The target is a glyoxalase from Bacteria, possibly one domain of a longer protein. The binder is a nanobody, and residues are numbered sequentially along each chain shown.

Target sequence: MKKKFDKIDHIAIQVKNVKDSLNWYLKNFKCEEIYSDDTWAFLRFNNTKLALVTNIQHPPHFAILDKKINSNQKNVVKHRDNSISKYISDLDGNFIELIKYED

Starting binder sequence: QVQLVESGGGLVQAGGSLRLSCTASGRTDSIFVMAWFRQAPGKEREFLATVSWNIPYTYYMDSVKGRFTISRDKGKNTVYLQMDSLKPEDTAVYYCTAALGKYGKFDYWGQGTQVTVSS

Modelled complex:
């Protein structure tokens, strides 16, 4: 059988100012703005997405697509884009978001 | 959708301590992060500390780091701000706020609680 690997949906890094950082990334890399406001931005790259977030709202993290999570599970949160997710920590305290988008 | 009620403000001597509480009610299952802000007379509202609801992440402004501690009790839907080594410049109205979902803005605010630190 063909091996199936998990998919990284996005990486999130903390920035001091969302607008300034968004403009810096658009100038310095071939990427596309998917969304932005004053609290976060989302950039498309060929193989993944980059979220620019603030430290008052989000830890740094990366996200893995997980079709098995559902809203009945503990610590699952629904987002304004209709995705659901929950966070786990690895052995060293790095944050990983398990995320599912609604069809 | 979410209502926030602060308590625990009051008058305290410089060097003293105070613990603020903020209890959330309503649709609390979507709370992603809660935070404390304050506003002194004639000044803009100022961020102090944040705590993520479902993961062990906190962040503090440098001016209060080491003196203030944010925490939460998920069973009581309550966030706390422990304020130690209080100074007269900490005098302000303290506000609790919440963001729903990962990318939500701080759209839900309590009415605030007054903290007055006398010299």
């Amino acid at each position: 059988m063909k091996k199936k690997f998990d998919k990284i949906d996005h990486i999130a890094i903390q920035v001091k100012n969302v607008k300034d950082s968004l403009n810096w990334y658009l100038k310095n890399f071939k990427c596309e703005e998917i969304y932005s406001d004053d609290t976060w931005a989302f950039l498309r790259f060929n193989n993944t997405k980059l979220a620019l977030v603030t430290n008052i709202q989000h830890p740094p993290h990366f996200a893995i697509l997980d079709k098995k999570i559902n809203s009945n599970q503990k610590n699952v949160v629904k987002h304004r884009d209709n995705s659901i997710s929950k966070y786990i920590s690895d052995l060293d305290g790095n944050f990983i978001e398990l995320i599912k988008y609604e069809d | 959708q979410v209502q926030l009620v602060e308590s625990g403000g009051g008058l305290v001597q410089a060097g003293g301590s105070l613990r603020l509480s903020c209890t959330a009610s309503g649709r609390t299952d979507s709370i992603f992060v809660m935070a404390w802000f304050r506003q002194a007379p004639g000044k803009e509202r100022e961020f102090l500390a944040t705590v993520s609801w479902n993961i062990p992440y906190t962040y503090y402004m440098d001016s209060v780091k080491g003196r203030f501690t944010i925490s939460r009790d998920k069973g009581k839907n309550t966030v706390y701000l422990q304020m130690d080594s209080l100074k007269p410049e900490d005098t302000a109205v303290y506000y609790c706020t919440a963001a729903l979902g990962k990318y939500g803005k701080f759209d839900y605010w309590g009415q605030g609680t007054q903290v007055t630190v006398s010299s």

Every structure and every effect on binding described here is inferred by computation; none has been measured.

## S52A/G101N/F106Y

The S52A/G101N/F106Y mutant is a predicted equivalent of the best design so far, here the starting binder, which therefore stands unchanged. In CDR2, S52 only grazes the target's P59, and A52 loses even that. In CDR3, G101 and N101 both make marginal contacts. F106, also in CDR3, rests on the target's I56 and Q57; Y106 stays there and adds a hydrogen bond to the backbone of I56. Meanwhile the binder's K102 loses hydrogen bonds to H58 and H61, which may offset the gain from the new hydroxyl.

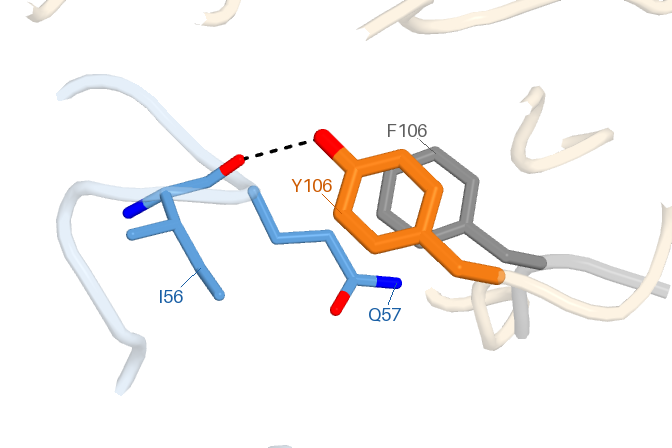
F106Y, with the old side chain in gray, the new one in orange and the target's I56 and Q57 in blue. These views use one predicted model apiece and draw its polar contacts as dashes; some don't hold up in repeat predictions, and the text doesn't count them.

## S52L/Y57F/Y103K

The S52L/Y57F/Y103K mutant is likely a looser binder than the best design so far, by a plain margin in the predictions, and is not kept. L52 rests more firmly on the target's P59 than S52 does. K103, in CDR3, gains a salt bridge with D81 and still touches W40, but the backbone hydrogen bond that Y103 makes to R80 disappears. In CDR2, Y57 hydrogen-bonds to Q14 and to the backbone of N55. F57 has no hydroxyl and loses both bonds, a likely contributor to the decline, although three substitutions act together.

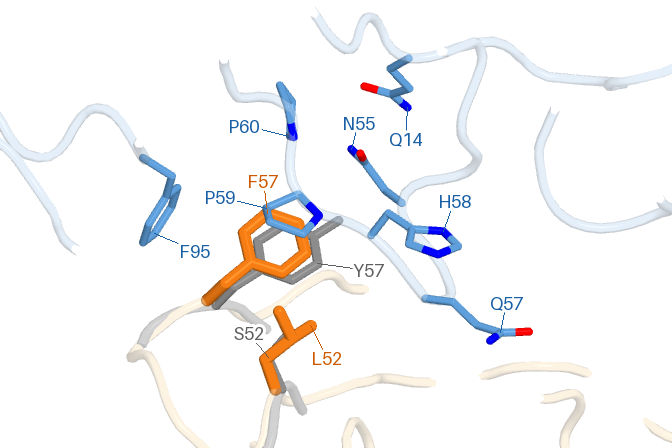
Y57F and S52L beside the target's Q14, N55, H58, P59 and F95.

## D29E/F106W

Following D29E/F106W, binding to the target is predicted to be enhanced, by a plain margin. Both substitutions are carried forward, making this the best design so far. Residue 29, in CDR1, has no lasting contact with the target as either D or E. In CDR3, W106 covers the same two target residues as F106, I56 and Q57. Nearby, the binder's Y57 now reaches P60, K102 reaches W40 and Y103 reaches Y35, while F32 and K102 both move off H58. The larger aromatic surface of tryptophan may help, though the pair is not separated.

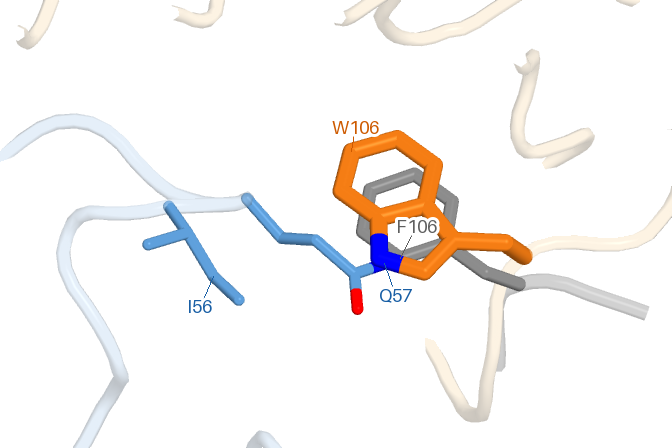
F106W against the target's I56 and Q57.

## N54R/G104A

The N54R/G104A mutant is expected to have much lower affinity than the best design so far, so neither substitution is kept. In CDR2, N54 lies against the target's N75, and the longer R54 touches both N75 and V77. In CDR3, the backbone of G104 hydrogen-bonds to D37, T39 and Q57, whereas that of A104 keeps only the bond to Q57. The binder's Y57 also loses its contacts with P60 and F95. The added methyl group of alanine may disturb a close fit between backbones, but the two substitutions cannot be told apart.

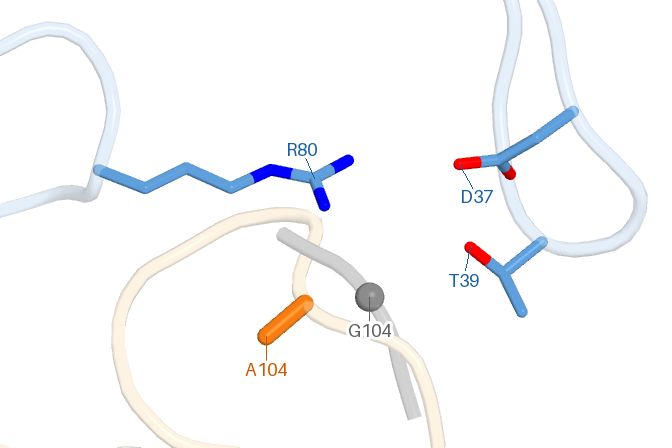
G104A near the target's D37, T39 and R80.

## S30Y/Y57F

The S30Y/Y57F mutant is a predicted impaired binder, with a large drop from the best design so far, which stays in place. In CDR1, S30 scarcely meets the target, while Y30 lies against K78. In CDR2, F57 again gives up the hydrogen bonds to Q14 and to the backbone of N55, and this time also the contacts with P60 and F95. It keeps only H58 and P59. The binder's Y103 lets go of Y35 and H79 as well. The missing hydroxyl at position 57 is a plausible part of the cause, and the new contact at position 30 does not make up for it.

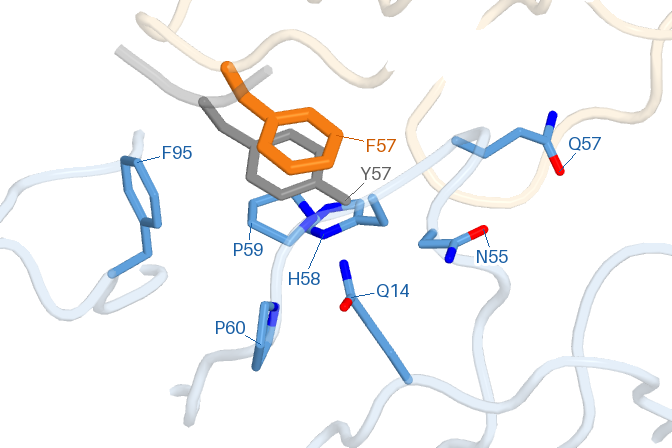
Y57F among the target's Q14, N55, H58, P59, P60 and F95.

## Y103N/G104A/D107S

The Y103N/G104A/D107S mutant is likely a far looser binder than the best design so far, according to the predictions, and is set aside. All three positions are in CDR3. Y103 touches the target's Y35, W40, H79 and D81 and hydrogen-bonds to D81. N103 keeps W40 and the backbone hydrogen bond to R80, but loses the rest. The backbone of A104 again bonds only to Q57. D107 forms a salt bridge with R80, and S107, having no charge, cannot. Each change removes contacts, so the loss is probably shared, in proportions that remain unknown.

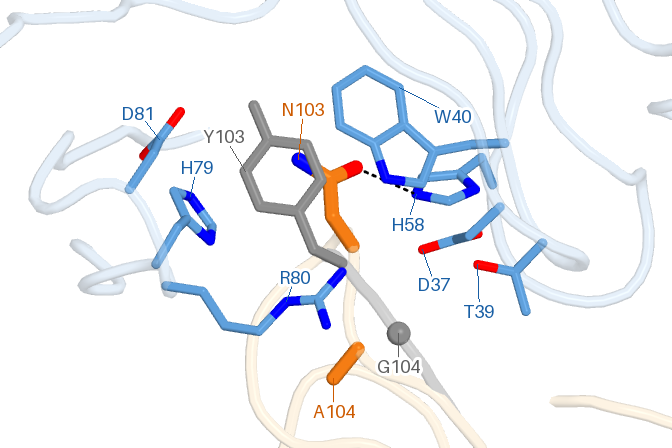
Y103N and G104A near the target's D37, T39, W40, R80 and D81.

## F32L/T50S/I55L

Following F32L/T50S/I55L, binding to the target is predicted to be greatly reduced, and the best design so far does not change. In CDR1, F32 lies against the target's Y87, while L32 shifts to V77. In CDR2, S50 keeps the hydrogen bond to the backbone of I56 but loses the contact of T50 with that residue's side. L55 touches the same P59, Y87 and F95 as I55. The binder's Y57 also loses its bond to Q14. Replacing an aromatic ring at position 32 may matter, but the contacts only partly explain so large a drop.

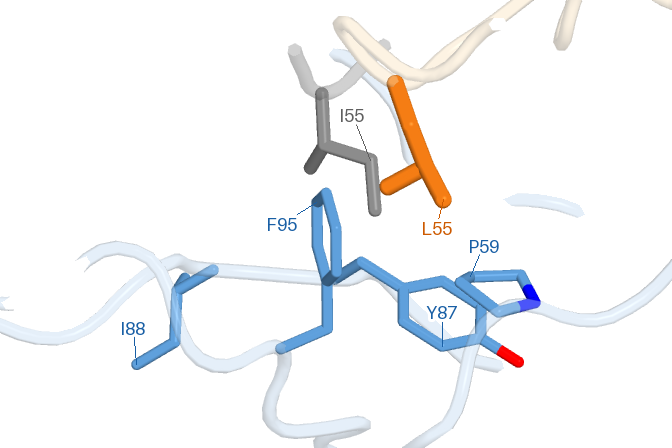
I55L beside the target's P59, Y87 and F95.

## S30I/K102Y/K105Q

The S30I/K102Y/K105Q mutant is expected to lower affinity by a large margin, and none of it is kept. I30 grazes the target's V77 just as S30 does, and Q105 makes only marginal contacts, as K105 does. The main change is in CDR3, where K102 forms a salt bridge with E97 and backbone hydrogen bonds to H58 and H79. Y102 touches more residues, including H10 and H61, and hydrogen-bonds to H10 and E97. It has no positive charge to pair with E97, however, which may be why the added contact does not help.

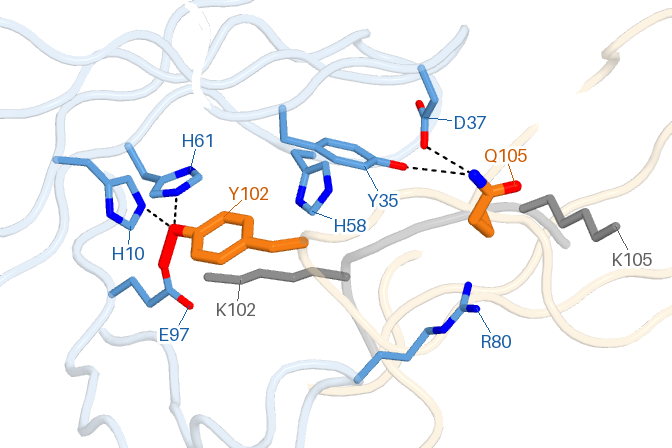
K102Y and K105Q near the target's H10, Y35, H58, H61 and E97.

## F32V/K102Y

The F32V/K102Y mutant is a predicted impaired binder, by a plain margin, and the best design so far remains. In CDR1, V32 leaves the target's Y87 for V77. In CDR3, Y102 settles on H58, H79 and Y87, without the salt bridge to E97 and without the backbone hydrogen bonds of K102. The binder's N54 and Y103 also lose contacts, with N75 and Y35 respectively. The lost charge pairing with E97 is again a reasonable suspect, though the smaller side chain at position 32 changes at the same time.

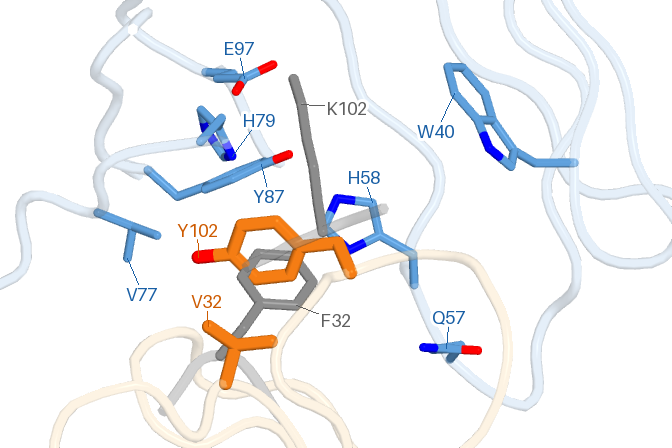
K102Y and F32V near the target's H58, V77, H79, Y87 and E97.

## N54D/Y59F/D107T

The N54D/Y59F/D107T mutant is likely a far looser binder than the best design so far, as modelled, and is not carried forward. In CDR2, D54 still lies against the target's N75. F59 still covers N55 and I56, but the hydrogen bond from Y59 to N55 is gone. In CDR3, T107 cannot replace the salt bridge between D107 and R80. The loss of these two polar links probably contributes, though their separate shares are not resolved.

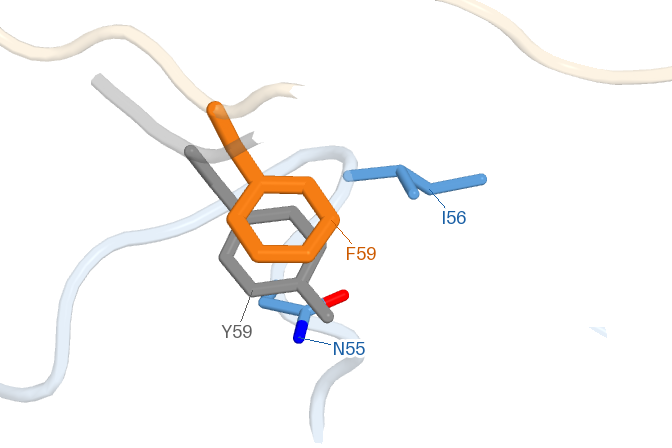
Y59F against the target's N55 and I56.

## N54D/I55P/D107G

Following N54D/I55P/D107G, binding to the target is predicted to be greatly reduced, so the best design so far is retained. D54 once more keeps its place against the target's N75. In CDR2, I55 fits against P59, Y87 and F95, while P55 exchanges P59 for I88. The neighboring P56 of the binder loses F95. In CDR3, G107 has no side chain to pair with R80, so that salt bridge goes. Its loss is a likely contributor, but the altered loop at position 55 may be another.

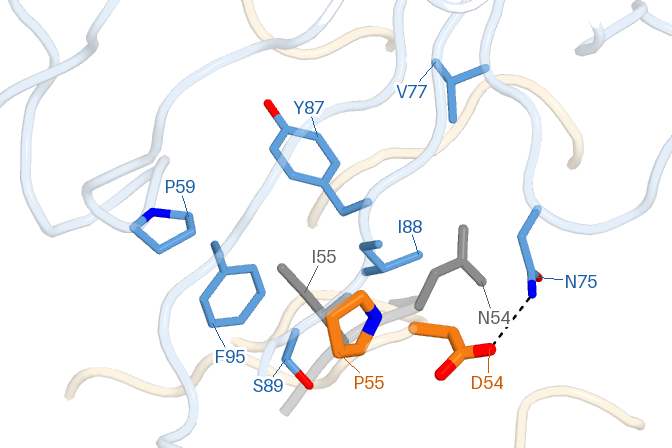
I55P and N54D near the target's P59, N75, Y87, I88 and F95.

## F32Y/L100G/K102R

The F32Y/L100G/K102R mutant is expected to raise affinity by a plain margin. All three substitutions are carried forward, joining E29 and W106 in the best design so far. In CDR1, Y32 keeps the target's Y87, adds contacts with H58 and H79, and hydrogen-bonds to H58 and Y87. In CDR3, L100 has no lasting contact and G100 only grazes V77 and K78. R102 keeps the salt bridge with E97, adds one with D81 and a hydrogen bond to S83, and gives up the backbone bond to H58. The added polar and charged links plausibly account for the gain, without showing which substitution matters most.

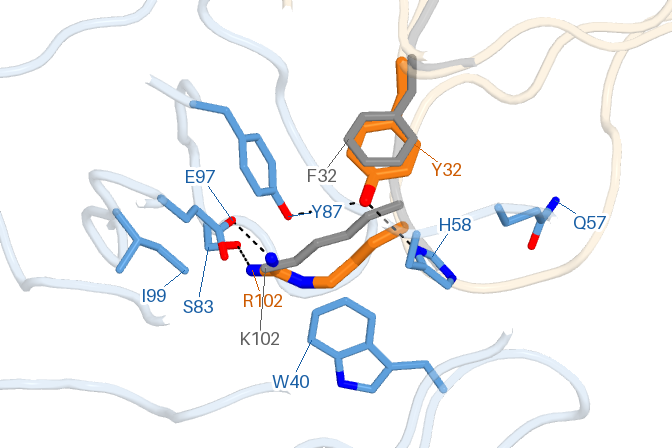
K102R and F32Y near the target's W40, H58, S83, Y87 and E97.

## Y59H/Y103L

The Y59H/Y103L mutant is a predicted impaired binder, far below the best design so far, which is unchanged. In CDR2, H59 keeps the hydrogen bond to the target's N55 but no longer reaches I56. In CDR3, Y103 touches Y35, W40, F42, R80 and D81 and hydrogen-bonds to D81. L103 keeps W40, R80 and D81 but loses the other two residues and the bond. Leucine has neither ring nor hydroxyl, which may explain part of the loss.

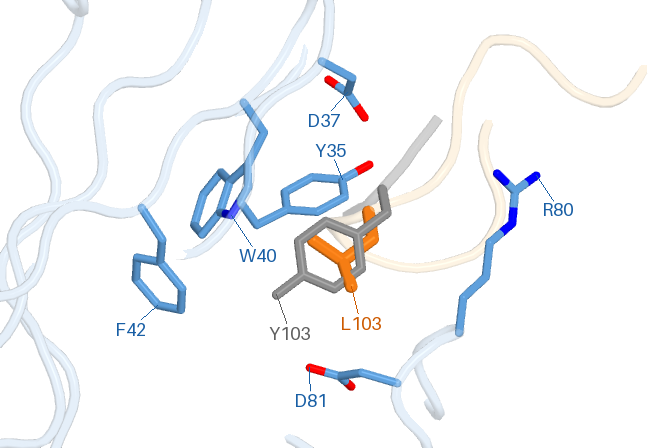
Y103L among the target's Y35, W40, F42, R80 and D81.

## Y32V/K105L

The Y32V/K105L mutant is likely a far looser binder than the best design so far, by prediction, and neither substitution is kept. In CDR1, V32 has only marginal contact with the target's H58, V77 and H79, and both hydrogen bonds of Y32 are lost. In CDR3, L105 brushes several residues where K105 brushes Q57 alone. The binder's R102 also leaves W40, and Y103 leaves Y35. Valine is small and nonpolar, so it probably cannot do the work of tyrosine at position 32, although residue 105 changes too.

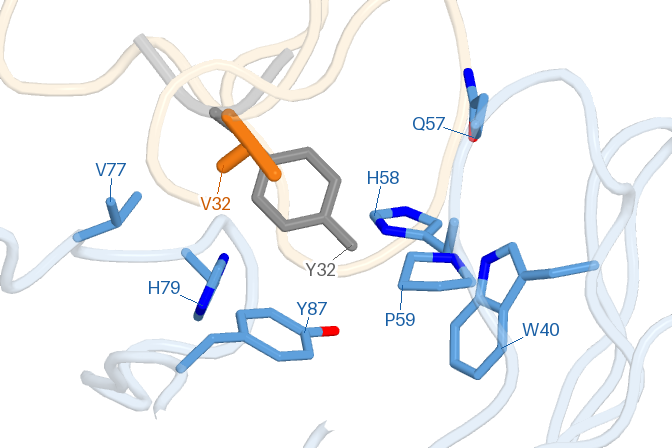
Y32V near the target's H58, V77, H79 and Y87.

## Y32F/R102K/K105F

Following Y32F/R102K/K105F, binding to the target is predicted to be greatly reduced, and the best design so far holds its place. F32 touches the target's H58 and V77 but makes no hydrogen bonds. K102 retains a positive charge, yet in this model it touches only H79 and bonds through its backbone to H58, without the salt bridges to D81 and E97 or the bond to S83. F105 lies against R80. The binder's Y103 moves to V53, H58 and H61, losing Y35 and its bond to D81. The lost polar links at positions 32 and 102 are the likeliest reason.

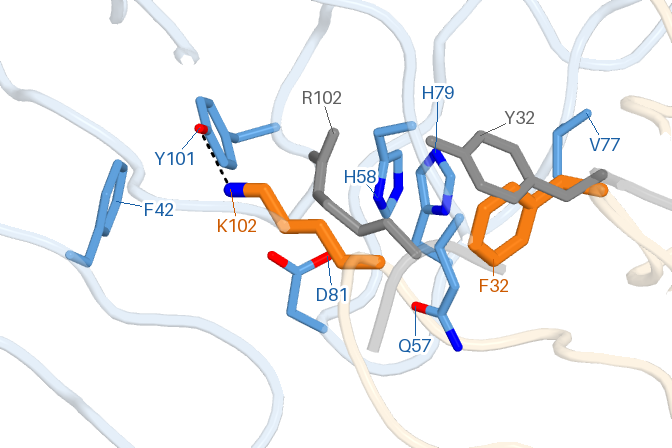
R102K and Y32F near the target's H58, V77, H79 and D81.

## P56I/G100V

The P56I/G100V mutant is expected to lower affinity by a large margin, so it is not adopted. In CDR2, P56 lies against the target's F95, and I56 of the binder only grazes it. In CDR3, V100 exchanges the faint contacts of G100 with V77 and K78 for an equally faint one with R80. The binder's R102 also loses its hydrogen bond to S83. These are modest changes, and they do not fully explain the size of the drop.

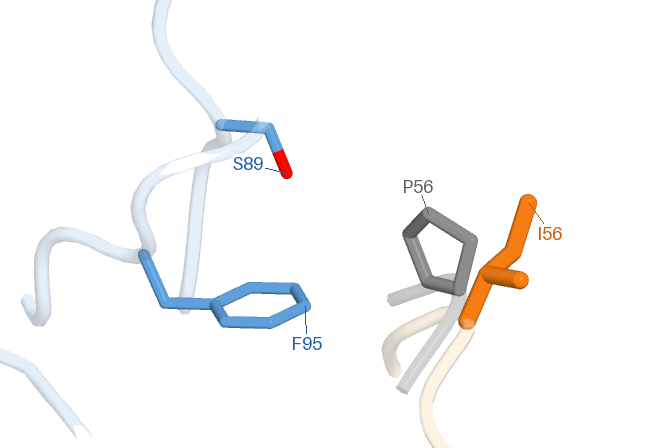
P56I near the target's S89 and F95.

## S30L/G100Y

The S30L/G100Y mutant is a predicted impaired binder, by a plain margin, and the best design so far stays. In CDR1, L30 grazes the target's V77 exactly as S30 does. In CDR3, Y100 lies against R80, a firmer contact than any G100 makes, while the binder's Y32 loses its packing against Y87. The bulk of tyrosine at position 100 may disturb its surroundings, but the contacts leave this uncertain.

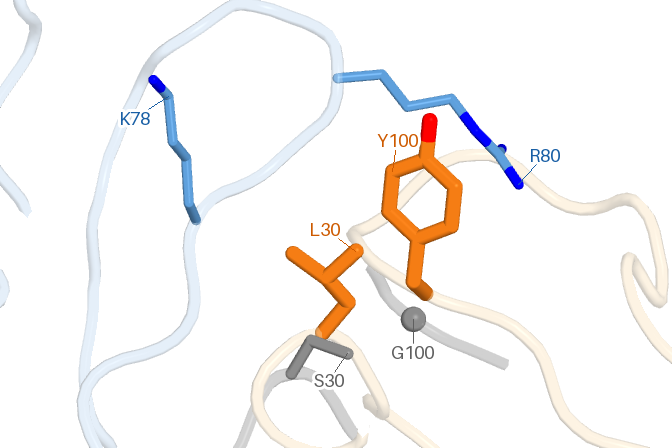
G100Y and S30L near the target's K78 and R80.

## N54Q/D107L

The N54Q/D107L mutant is likely a far looser binder than the best design so far, again by prediction, and is not kept. In CDR2, Q54 gains a hydrogen bond to the backbone of the target's N75 and touches V77. In CDR3, L107 has no lasting contact, so the salt bridge from D107 to R80 is lost. The binder's P56 and Y57 also lose F95 and P60. The missing charge at position 107 is a likely contributor, and the new bond at position 54 does not compensate.

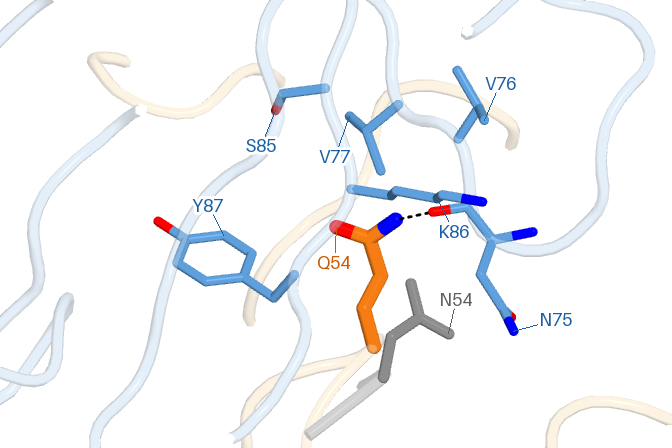
N54Q near the target's N75, V76 and V77.

## What this target wants from a binder

The best design overall is the starting binder with D29E, F32Y, L100G, K102R and F106W, and its predicted gain over the start is large.

Final binder sequence: QVQLVESGGGLVQAGGSLRLSCTASGRTESIYVMAWFRQAPGKEREFLATVSWNIPYTYYMDSVKGRFTISRDKGKNTVYLQMDSLKPEDTAVYYCTAAGGRYGKWDYWGQGTQVTVSS

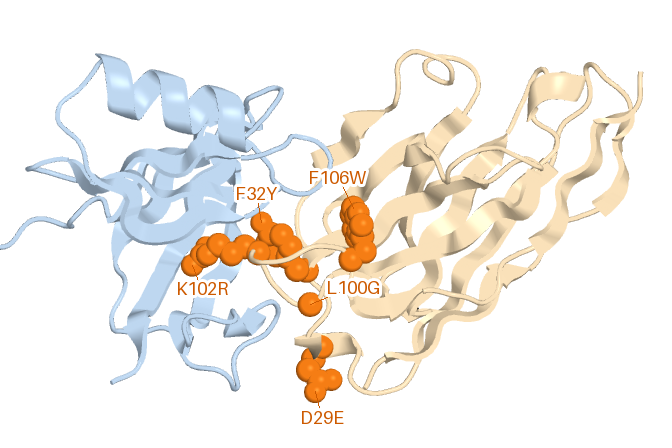
The whole final complex, with the target in pale blue, the binder in pale orange and the side chains that differ from the start as orange spheres.

The predictions favor a binder that combines aromatic side chains with well-placed charges. Because every mutant carries at least two substitutions, these lessons are tendencies, not proofs.

At position 102, a positive side chain suits the target's acidic E97 and D81. Arginine is present in the stronger design, while tyrosine appears only in weaker mutants. At position 107, aspartate pairs with the target's R80, and all four uncharged replacements accompany large predicted losses.

Tyrosine is favored at 32, 57, 59 and 103, where it offers both a ring and a hydroxyl. Y32 meets H58 and Y87, Y57 meets Q14 and N55, Y59 meets N55, and Y103 meets D81 among a broad set of contacts. Every replacement tried for these tyrosines falls in a weaker mutant. At 106, a large aromatic residue suits I56 and Q57: tryptophan accompanies a gain, and tyrosine does about as well as phenylalanine.

In CDR2, I55 and P56 fit the surface around P59, Y87 and F95, and N54 sits by N75; no alternative tried at these positions accompanies a gain. Glycine is the safer choice at 104, where the backbone bonds to the target, and probably at 100, where bulkier residues bring no benefit.

What to avoid, on these predictions, is removing a hydroxyl or charge that already has a partner on the target, or counting on extra contact to repay the loss. Several weaker mutants touch new target residues and are still expected to bind less well.